Substitutions in an antibody Fv modelled against a Parvibaculum UrcA family protein

Target, the UrcA family protein: MRKTMNILAASAFAAGTALSALPAAAAPTPASELSTGDAEELCSRLDEQFQFTMKFKADLPYADKARALHQSGVEKCEGGNPAEGVSDLRQSLKTMYVEPSTL

Starting Fv: VH: EVQLVESGGGLVQPGGSLRLSCAASGFTIGHFDMHWVRQAPGKGLEWVAYIYPGDDDTYYADSVKGRFTISADTSKNTAYLQMNSLRAEDTAVYYCARSIIMERRRRGLLTYWGQGTLVTVSS VL: DIQMTQSPSSLSASVGDRVTITCRASQSISDRLAWYQQKPGKAPKLLIYSASKLYSGVPSRFSGSRSGTDFTLTISSLQPEDFATYYCQQYYSFPFTFGQGTKVEIK

Computed backbone of the complex, before any changes:
């Protein structure tokens, strides 16, 4: 019984619209603008975030796509292309509906 | 720019001690595996020690176990090698090196190296 | 401990030659094998990782291959700047170990 179908619930959701304007986290630095050191640090952090996320989302429909993006990102990070790796690691997390960590 | 700068090398008598420092810049060491690798004059490379500063996980080569201690101070962005009970065979250039931690099982790939610092153990 | 046996210990070759250096692991290390180049007075530099993958910025004349526990570094056309000592390294398990090195001299 989780269906809220009366007009009073709609009024509460309208007030929630104002609350949905809470400041989003600052936009992440575009991967192309990261210093090498920052990109490599993000490689490590985003990989750690992916590993944690997979403890809870490994069996969901999007998990295979997220694993493919993560594998691509890891390869780029390890191979000396950390900015491109960060881009793939961010996309992996977004595929799982997770906001990528920032520095 | 990612840089590692070793310091603290020098001449020391057998049985003495030295502390090497590895100052990192361009990245934060808390998210990277740090290593010491040494090279005796005219010889090959020998891995010495490892630390992950995030949880102080450490490993040592048998040749230095019990005498050397690797540590890190993330607030100073610096790794250290405390060398005690030094022997003539410890004479080497000591390199600090870094690996990226990916999947927690890909340790030991040494992507960046410092310039090295010379330790000479001699009477 | 995993021993890495590298051969030859030294070689001389002319500019343009194809050079092959081999490294054998004493047990399985999967693909966890790296190749480094070291020039006199300098720190080693990573060339190849995961046995066969080229690190960023490394010239494409360098390549690596694996057959079981035997690993090969190949320089397809030797250049004057390739005068150096080359090391293999396993990073499969502690303690990480290096081969003895191969000194490449240019005639």
């Amino acid at each position: 019984m989780r269906k809220t179908m009366n007009i009073l619930a709609a009024s509460a959701f309208a007030a929630g619209t104002a609350l949905s304007a809470l400041p989003a986290a600052a936009a992440p630095t575009p991967a192309s603008e990261l210093s090498t050191g920052d990109a490599e640090e993000l490689c490590s952090r985003l990989d750690e975030q992916f590993q944690f996320t997979m403890k809870f989302k490994a069996d969901l429909p999007y998990a295979d796509k997220a694993r493919a993006l993560h594998q691509s990102g890891v390869e780029k990070c390890e191979g000396g292309n950390p900015a491109e790796g960060v881009s793939d690691l961010r996309q992996s997390l977004k595929t799982m509906y997770v906001e990528p960590s920032t520095l | 720019e990612v840089q590692l700068v070793e310091s603290g090398g020098g001449l020391v008598q057998p049985g003495g001690s030295l502390r090497l420092s590895c100052a990192a810049s361009g990245f934060t060491i808390g998210h990277f595996d740090m290593h010491w690798v040494r090279q005796a004059p005219g010889k090959g490379l020998e891995w010495v020690a490892y630390i992950y500063p995030g949880d102080d996980d450490t490993y040592y080569a048998d040749s230095v176990k019990g005498r050397f201690t690797i540590s890190a101070d993330t607030s100073k962005n610096t790794a250290y090698l405390q060398m005690n009970s030094l022997r003539a065979e410890d004479t080497a250039v000591y390199y600090c090196a870094r690996s990226i931690i990916m999947e927690r099982r890909r340790r030991g790939l040494l992507t960046y190296w410092g310039q090295g610092t010379l330790v000479t153990v001699s009477s | 401990d995993i021993q890495m046996t590298q051969s030859p210990s030294s070689l001389s070759a002319s500019v343009g030659d194809r050079v092959t250096i081999t490294c054998r692991a004493s047990q399985s290390i999967s693909d966890r094998l790296a190749w480094y180049q070291q020039k006199p007075g300098k720190a080693p530099k990573l060339l190849i990782y995961s046995a066969s993958k080229l690190y960023s910025g490394v010239p494409s004349r360098f390549s690596g291959s694996r057959s079981g526990t035997d690993f090969t570094l190949t320089i397809s056309s030797l250049q004057p700047e390739d005068f150096a000592t080359y090391y293999c390294q396993q990073y499969y398990s502690f303690p990480f170990t290096f081969g003895q090195g191969t000194k490449v001299e240019i005639k």

The site was an acidic, mostly helical surface. The heavy chain (HC) met Glu40, Glu41 and Asp47 and reached into a patch around Cys43, Val74 and Cys77, while the light chain (LC) lay against Glu75, Glu78, Gly79 and Gly80. Antibody residues are marked HC or LC and numbered sequentially along each chain; unmarked residues belong to the target. Every structure and binding outcome was computed, not measured. Each variant was compared with the parent, the best design up to that point.

HC Glu103Met changed a CDR-H3 residue that rested on His70 and Val74 and formed a backbone hydrogen bond with Asp47. The variant was predicted to stick to the target less well than the parent, and was dropped. It gave no reliable pose, so the cause could not be traced.

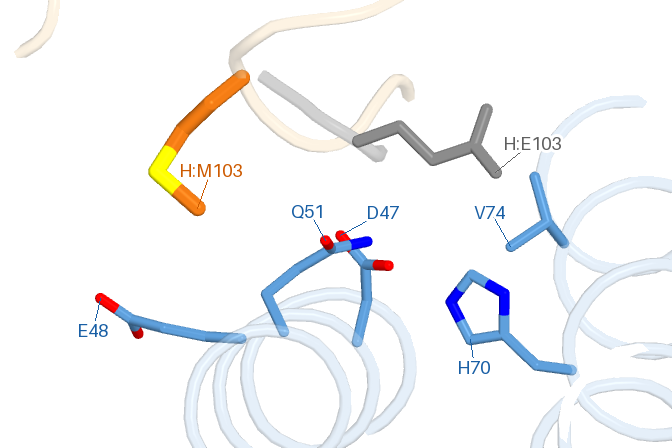
HC Glu103Met overlaid on the parent's pose near Asp47, His70 and Val74, with the old side chain gray, the new one orange and target residues blue. Only one of the repeated predictions is pictured each time, with dashes for its possible hydrogen bonds; a bond that most other predictions lack is treated as absent in the text.

HC Tyr112Arg replaced a CDR-H3 tyrosine that lay against Glu40 and hydrogen-bonded to it. Predicted association seemed to improve, and this variant became the parent. The arginine formed a salt bridge with Glu40, and HC Thr28 gained a backbone hydrogen bond to Glu41. A positive charge probably suited the carboxylate better than a neutral hydroxyl had.

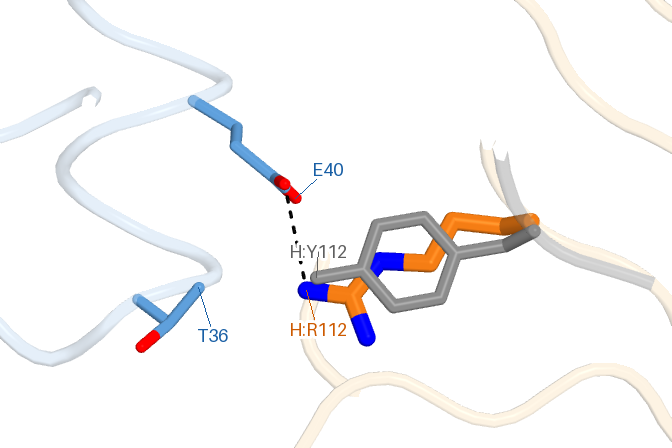
HC Tyr112Arg with target Thr36 and Glu40.

LC Tyr55Lys altered the CDR-L2 ring that covered Gly79 and Gly80. The prediction was for much weaker binding, and the parent stayed. No dependable pose emerged. Glycines leave the backbone exposed, and a flat ring may have covered it in a way that a flexible, charged side chain could not.

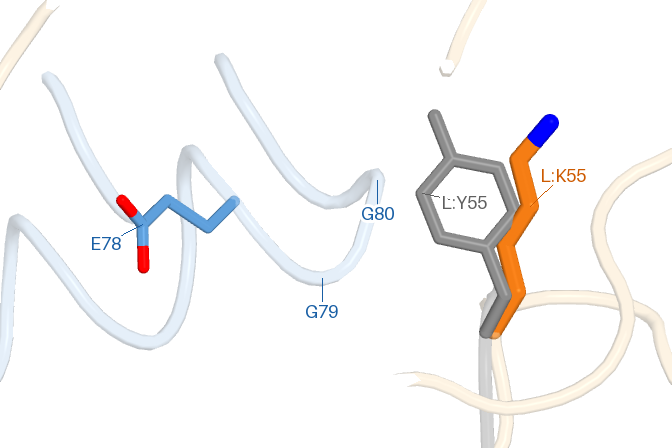
LC Tyr55Lys overlaid on the parent's pose beside Glu78, Gly79 and Gly80.

HC Gly54Lys added a side chain at a CDR-H2 position with no consistent target contact. The Fv bearing it was expected to hold the target better, and became the parent. The lysine reached Glu48 and formed a salt bridge, which apparently outweighed a newly close approach of like charges between HC Glu103 and Asp47.

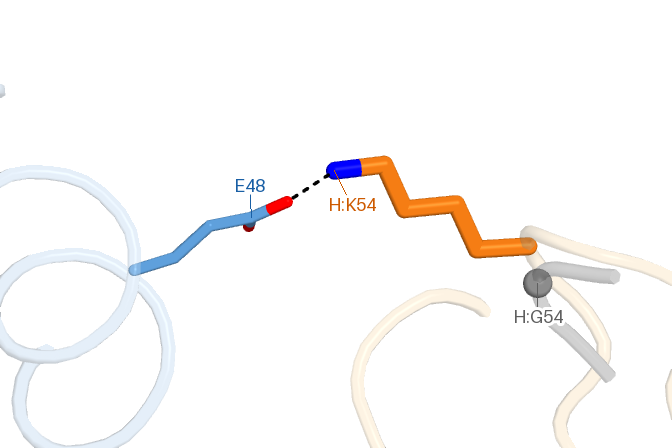
HC Gly54Lys with target Glu48.

HC Ile100Val shortened a CDR-H3 side chain that pressed against Glu40. Modelled association seemed to deteriorate, and the isoleucine was kept. Valine only grazed Glu40 and Ser44, suggesting that the extra carbon was needed for a close fit.

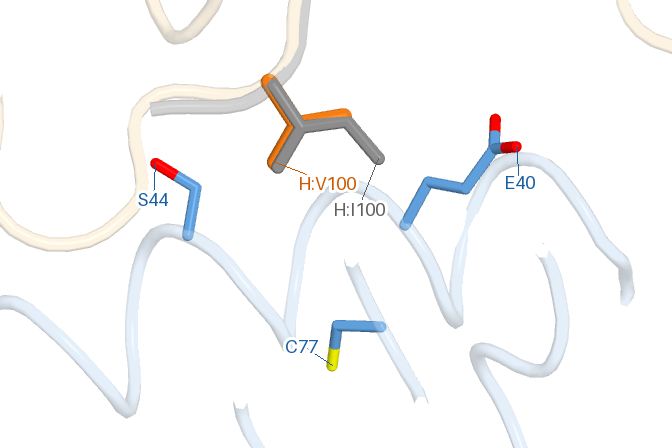
HC Ile100Val with target Glu40, Ser44 and Cys77.

HC Phe32Trp enlarged a CDR-H1 ring that sat against Glu40 and Glu41. My guess from the prediction was that it weakened binding, so it was set aside. Tryptophan kept that packing and added a hydrogen bond to Glu41, but HC Thr28 lost its hydrogen bond to Glu41 and HC His31 lost its hold on Arg45. The larger ring probably displaced its neighbours.

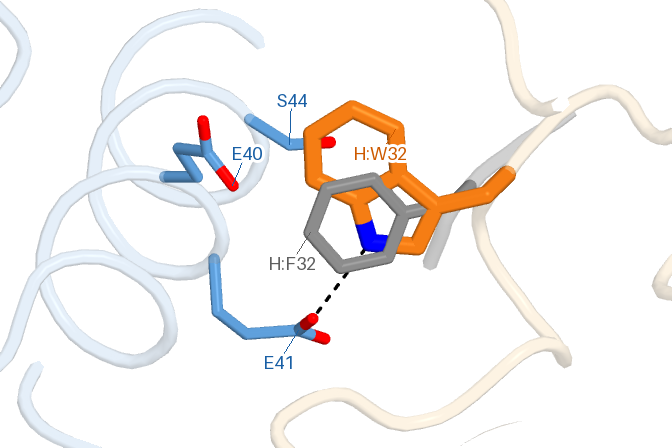
HC Phe32Trp with target Glu40, Glu41 and Ser44.

HC Phe27Lys replaced a CDR-H1 residue that only brushed Gly37 and Glu41. This Fv was predicted to stick less well than the parent, and was not kept. The lysine lay against Gly37 and Asp38 and made salt bridges to Asp38 and Glu41, yet the HC Thr28 hydrogen bond to Glu41 was lost. The phenylalanine may have supported the loop's shape, a role that new charge pairs would not replace.

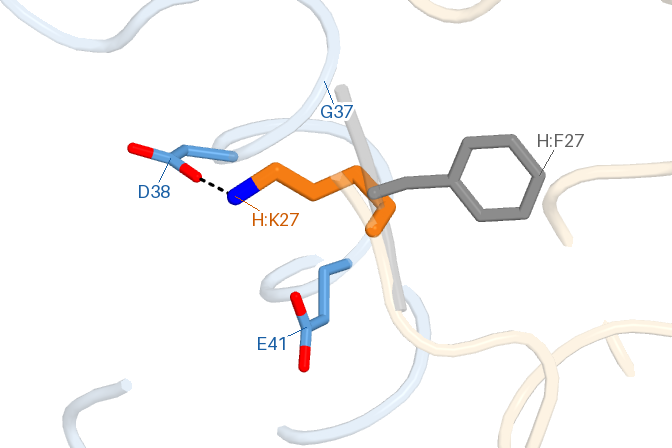
HC Phe27Lys with target Gly37, Asp38 and Glu41.

HC Arg98Asn changed the residue at the base of CDR-H3 that formed a salt bridge with Glu40. Computed association seemed to decline, and the arginine stayed. Asparagine made no lasting target contact, and HC Glu103 came away from His70 and Val74. New packing of HC Val2 on Thr36 and HC Ile100 on Ser44 apparently could not make up for these losses.

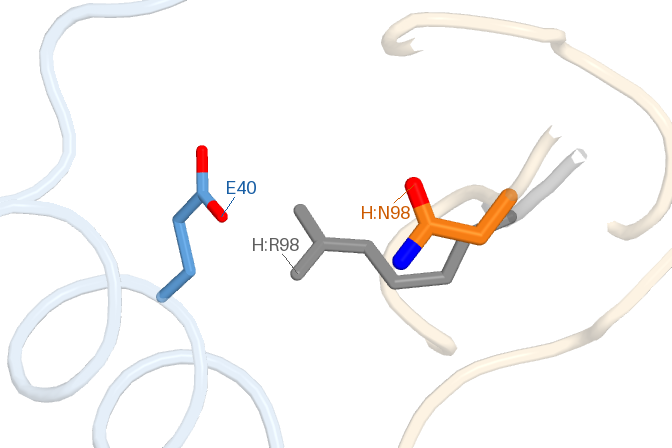
HC Arg98Asn with target Glu40.

LC Ser56Ala removed a hydroxyl in CDR-L2, where the serine touched Gly80 and hydrogen-bonded to the backbones of Gly79 and Gly80. Predicted binding was essentially unchanged, and the parent was retained. Alanine lost the bond to Gly80 but kept the packing and the backbone-to-backbone bond with Gly79, so the hydroxyl seemed dispensable.

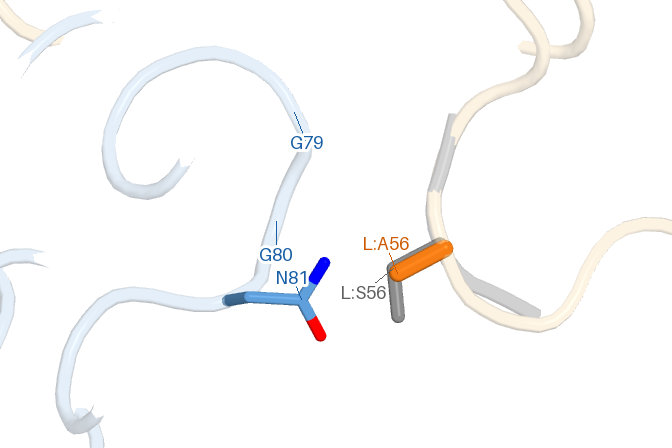
LC Ser56Ala with target Gly79, Gly80 and Asn81.

HC Met102Phe changed the CDR-H3 residue nestled among Cys43, Asp47, Val74, Cys77 and Glu78. The variant was modelled as sticking better, and became the parent. Phenylalanine touched the same residues, and its rigid ring may have filled this partly hydrophobic patch more snugly than methionine. The loop also adjusted: HC Leu109 settled on Glu78, while HC Arg106 stopped packing there and HC Glu103 left Val74.

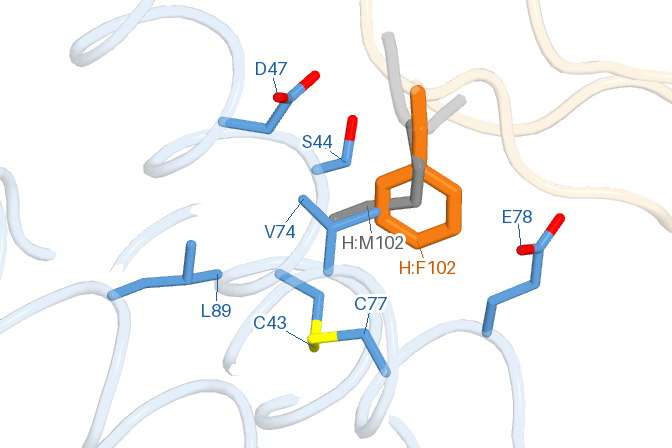
HC Met102Phe with target Cys43, Asp47, Val74, Cys77 and Glu78.

HC Glu103Gly removed the side chain of a residue that still touched His70 and made a backbone hydrogen bond to Asp47. Predicted association seemed to worsen, and the glutamate was kept. Glycine made only a faint contact with Asp47. Since methionine had also fared worse, the position may have needed a long polar side chain, despite the nearby negative charge.

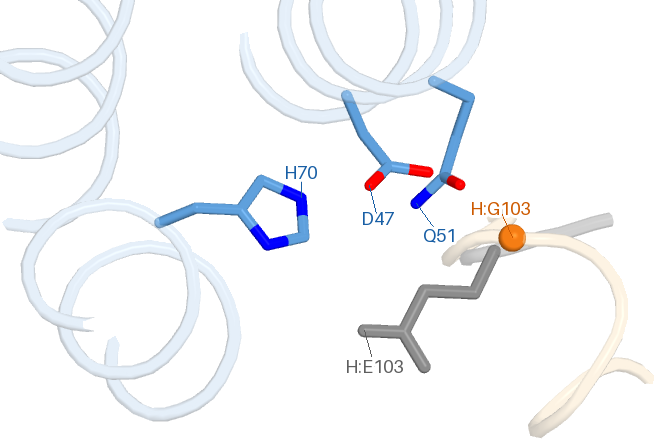
HC Glu103Gly with target Asp47, Gln51 and His70.

HC Phe102Asn put a small polar residue in place of the ring lying against Cys43, Asp47, Val74, Cys77 and Glu78. I read the prediction as stronger binding, and this variant became the parent. Asparagine scarcely reached Asp47, but neighbouring HC Ile101 now occupied the same patch. HC Phe32 gained contact with Ser44 and HC Tyr52 a hydrogen bond to Glu48. HC Glu103 gave up its backbone bond to Asp47 and its packing on His70, and LC Ser56 its bond to Gly80. The gain probably came from a rearranged loop, with the patch still covered by a hydrophobic side chain.

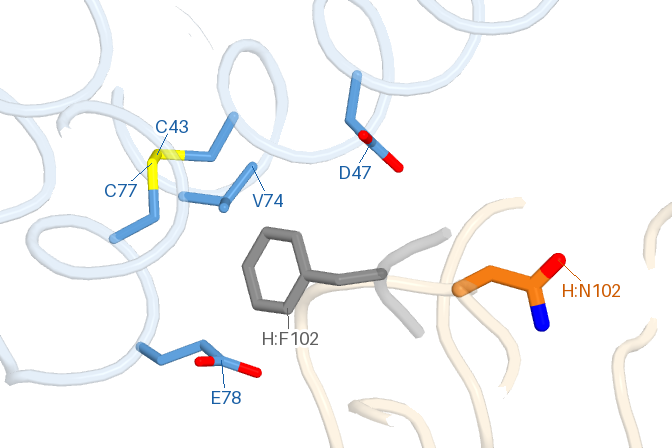
HC Phe102Asn with target Cys43, Asp47, Val74, Cys77 and Glu78.

HC Ile101Met replaced the isoleucine now seated in that patch. The Fv bearing it was expected to hold the target less well, and was dropped. Methionine kept Cys43, Asp47 and Val74 but missed Cys77 and Glu78. HC Glu103 moved away from Asp47 and lost a hydrogen bond to Gln51, although LC Ser56 regained its bond to Gly80. The branched isoleucine seemed to fill the patch more completely.

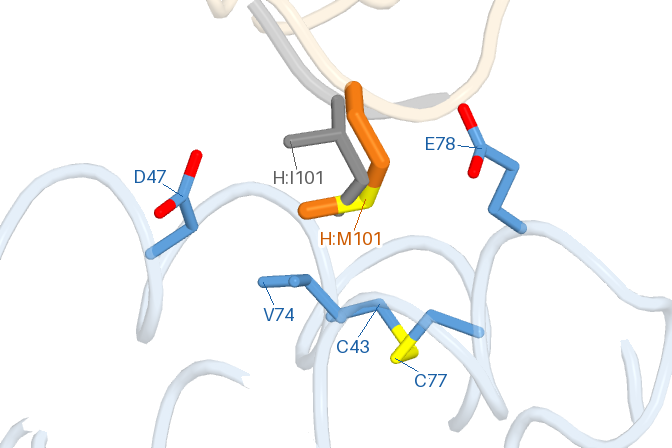
HC Ile101Met with target Cys43, Asp47, Val74, Cys77 and Glu78.

HC Tyr52Met changed the CDR-H2 residue that hydrogen-bonded to Glu48. Modelled association seemed to hold, and the parent stayed. Methionine found no steady partner, while HC Ile100 gained packing on Cys43 and Glu78. Either the hydrogen bond was worth little or the new packing offset its loss.

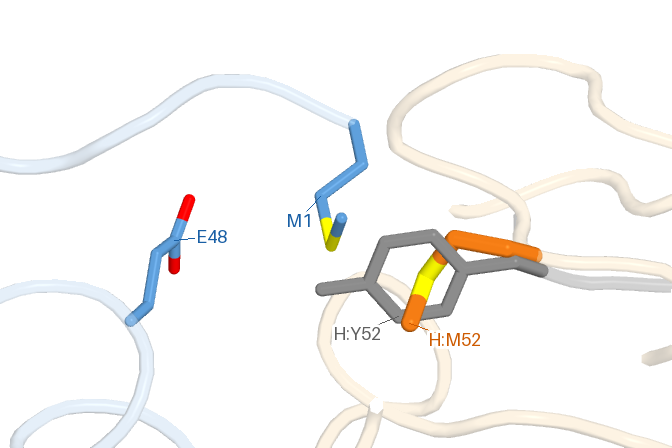
HC Tyr52Met with target Met1 and Glu48.

HC Gly26Gln added a side chain to a CDR-H1 position that only skimmed Gly37. The computed result suggested unchanged binding, and the glycine was kept. Glutamine touched Gly37 just as lightly, as might be expected at the rim of an interface.

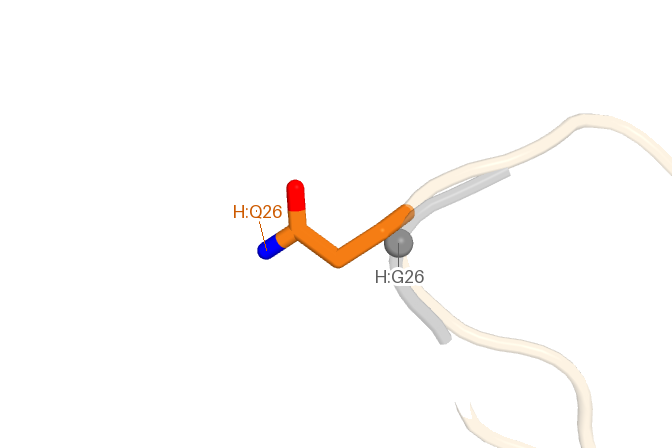
HC Gly26Gln, with no target residue near enough to be drawn.

HC Ile100Arg introduced a long, charged side chain where isoleucine leaned on Glu40. The variant was predicted to stick far less well, and was discarded. Arginine lay against Cys77 instead and formed no salt bridge. HC Ile101 lost Cys43 and Asp47, and HC Lys54 stopped packing on Glu48, against gains by HC His31 at Glu48 and LC Ser56 at Gly80. Arginine probably crowded the neighbouring patch; together with the valine result, this pointed to a space that fitted isoleucine closely.

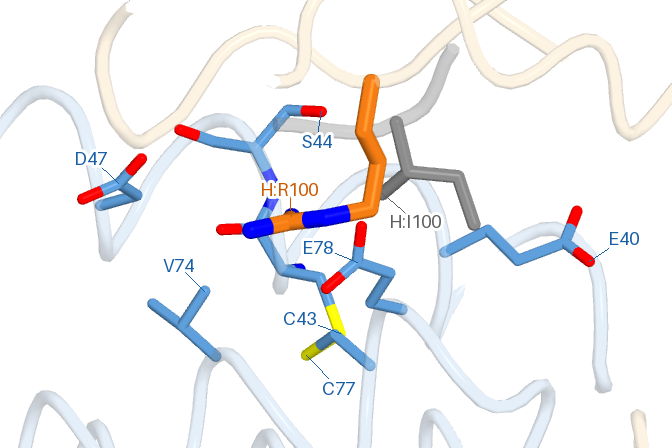
HC Ile100Arg with target Glu40, Cys43, Asp47, Val74 and Cys77.

The best design carried HC Gly54Lys, HC Met102Asn (by way of phenylalanine) and HC Tyr112Arg. It had a confidently modelled interface and was predicted to bind far better than the starting Fv.

Final Fv: VH: EVQLVESGGGLVQPGGSLRLSCAASGFTIGHFDMHWVRQAPGKGLEWVAYIYPKDDDTYYADSVKGRFTISADTSKNTAYLQMNSLRAEDTAVYYCARSIINERRRRGLLTRWGQGTLVTVSS VL: DIQMTQSPSSLSASVGDRVTITCRASQSISDRLAWYQQKPGKAPKLLIYSASKLYSGVPSRFSGSRSGTDFTLTISSLQPEDFATYYCQQYYSFPFTFGQGTKVEIK

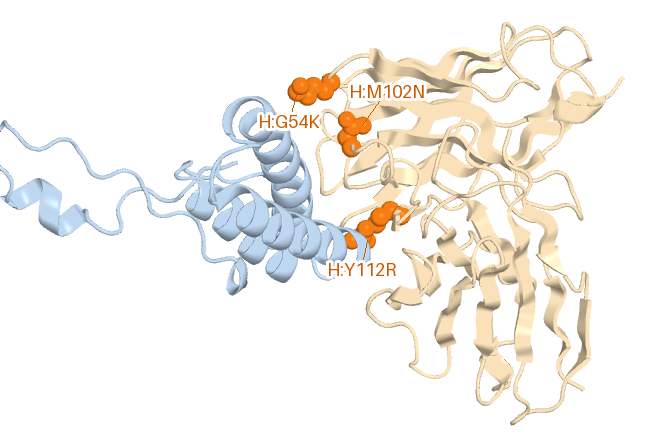
The final complex, with the target pale blue, the Fv pale orange and the side chains that differ from the start as orange spheres.

The predictions favored positive charge at particular places on this acidic surface: HC Arg98 and HC Arg112 paired with Glu40, and HC Lys54 beside Glu48, although the lysine only packed there in the final model. They favored hydrophobic cover for the Cys43, Val74 and Cys77 patch, best supplied by HC Ile101 with asparagine next to it at HC 102. They also preferred HC Ile100 and HC Phe32 against Glu40, the ring of LC Tyr55 over Gly79 and Gly80, and HC Glu103, which ended up hydrogen-bonded to Gln51 and His70. HC 26, HC 52 and LC 56 tolerated the substitutions tried.

The predictions argued against adding positive charge indiscriminately, since it fared worse in place of HC Phe27, HC Ile100 and LC Tyr55. They also disfavored resizing close-fitting side chains, and gaining a new salt bridge or hydrogen bond at the expense of neighbouring contacts.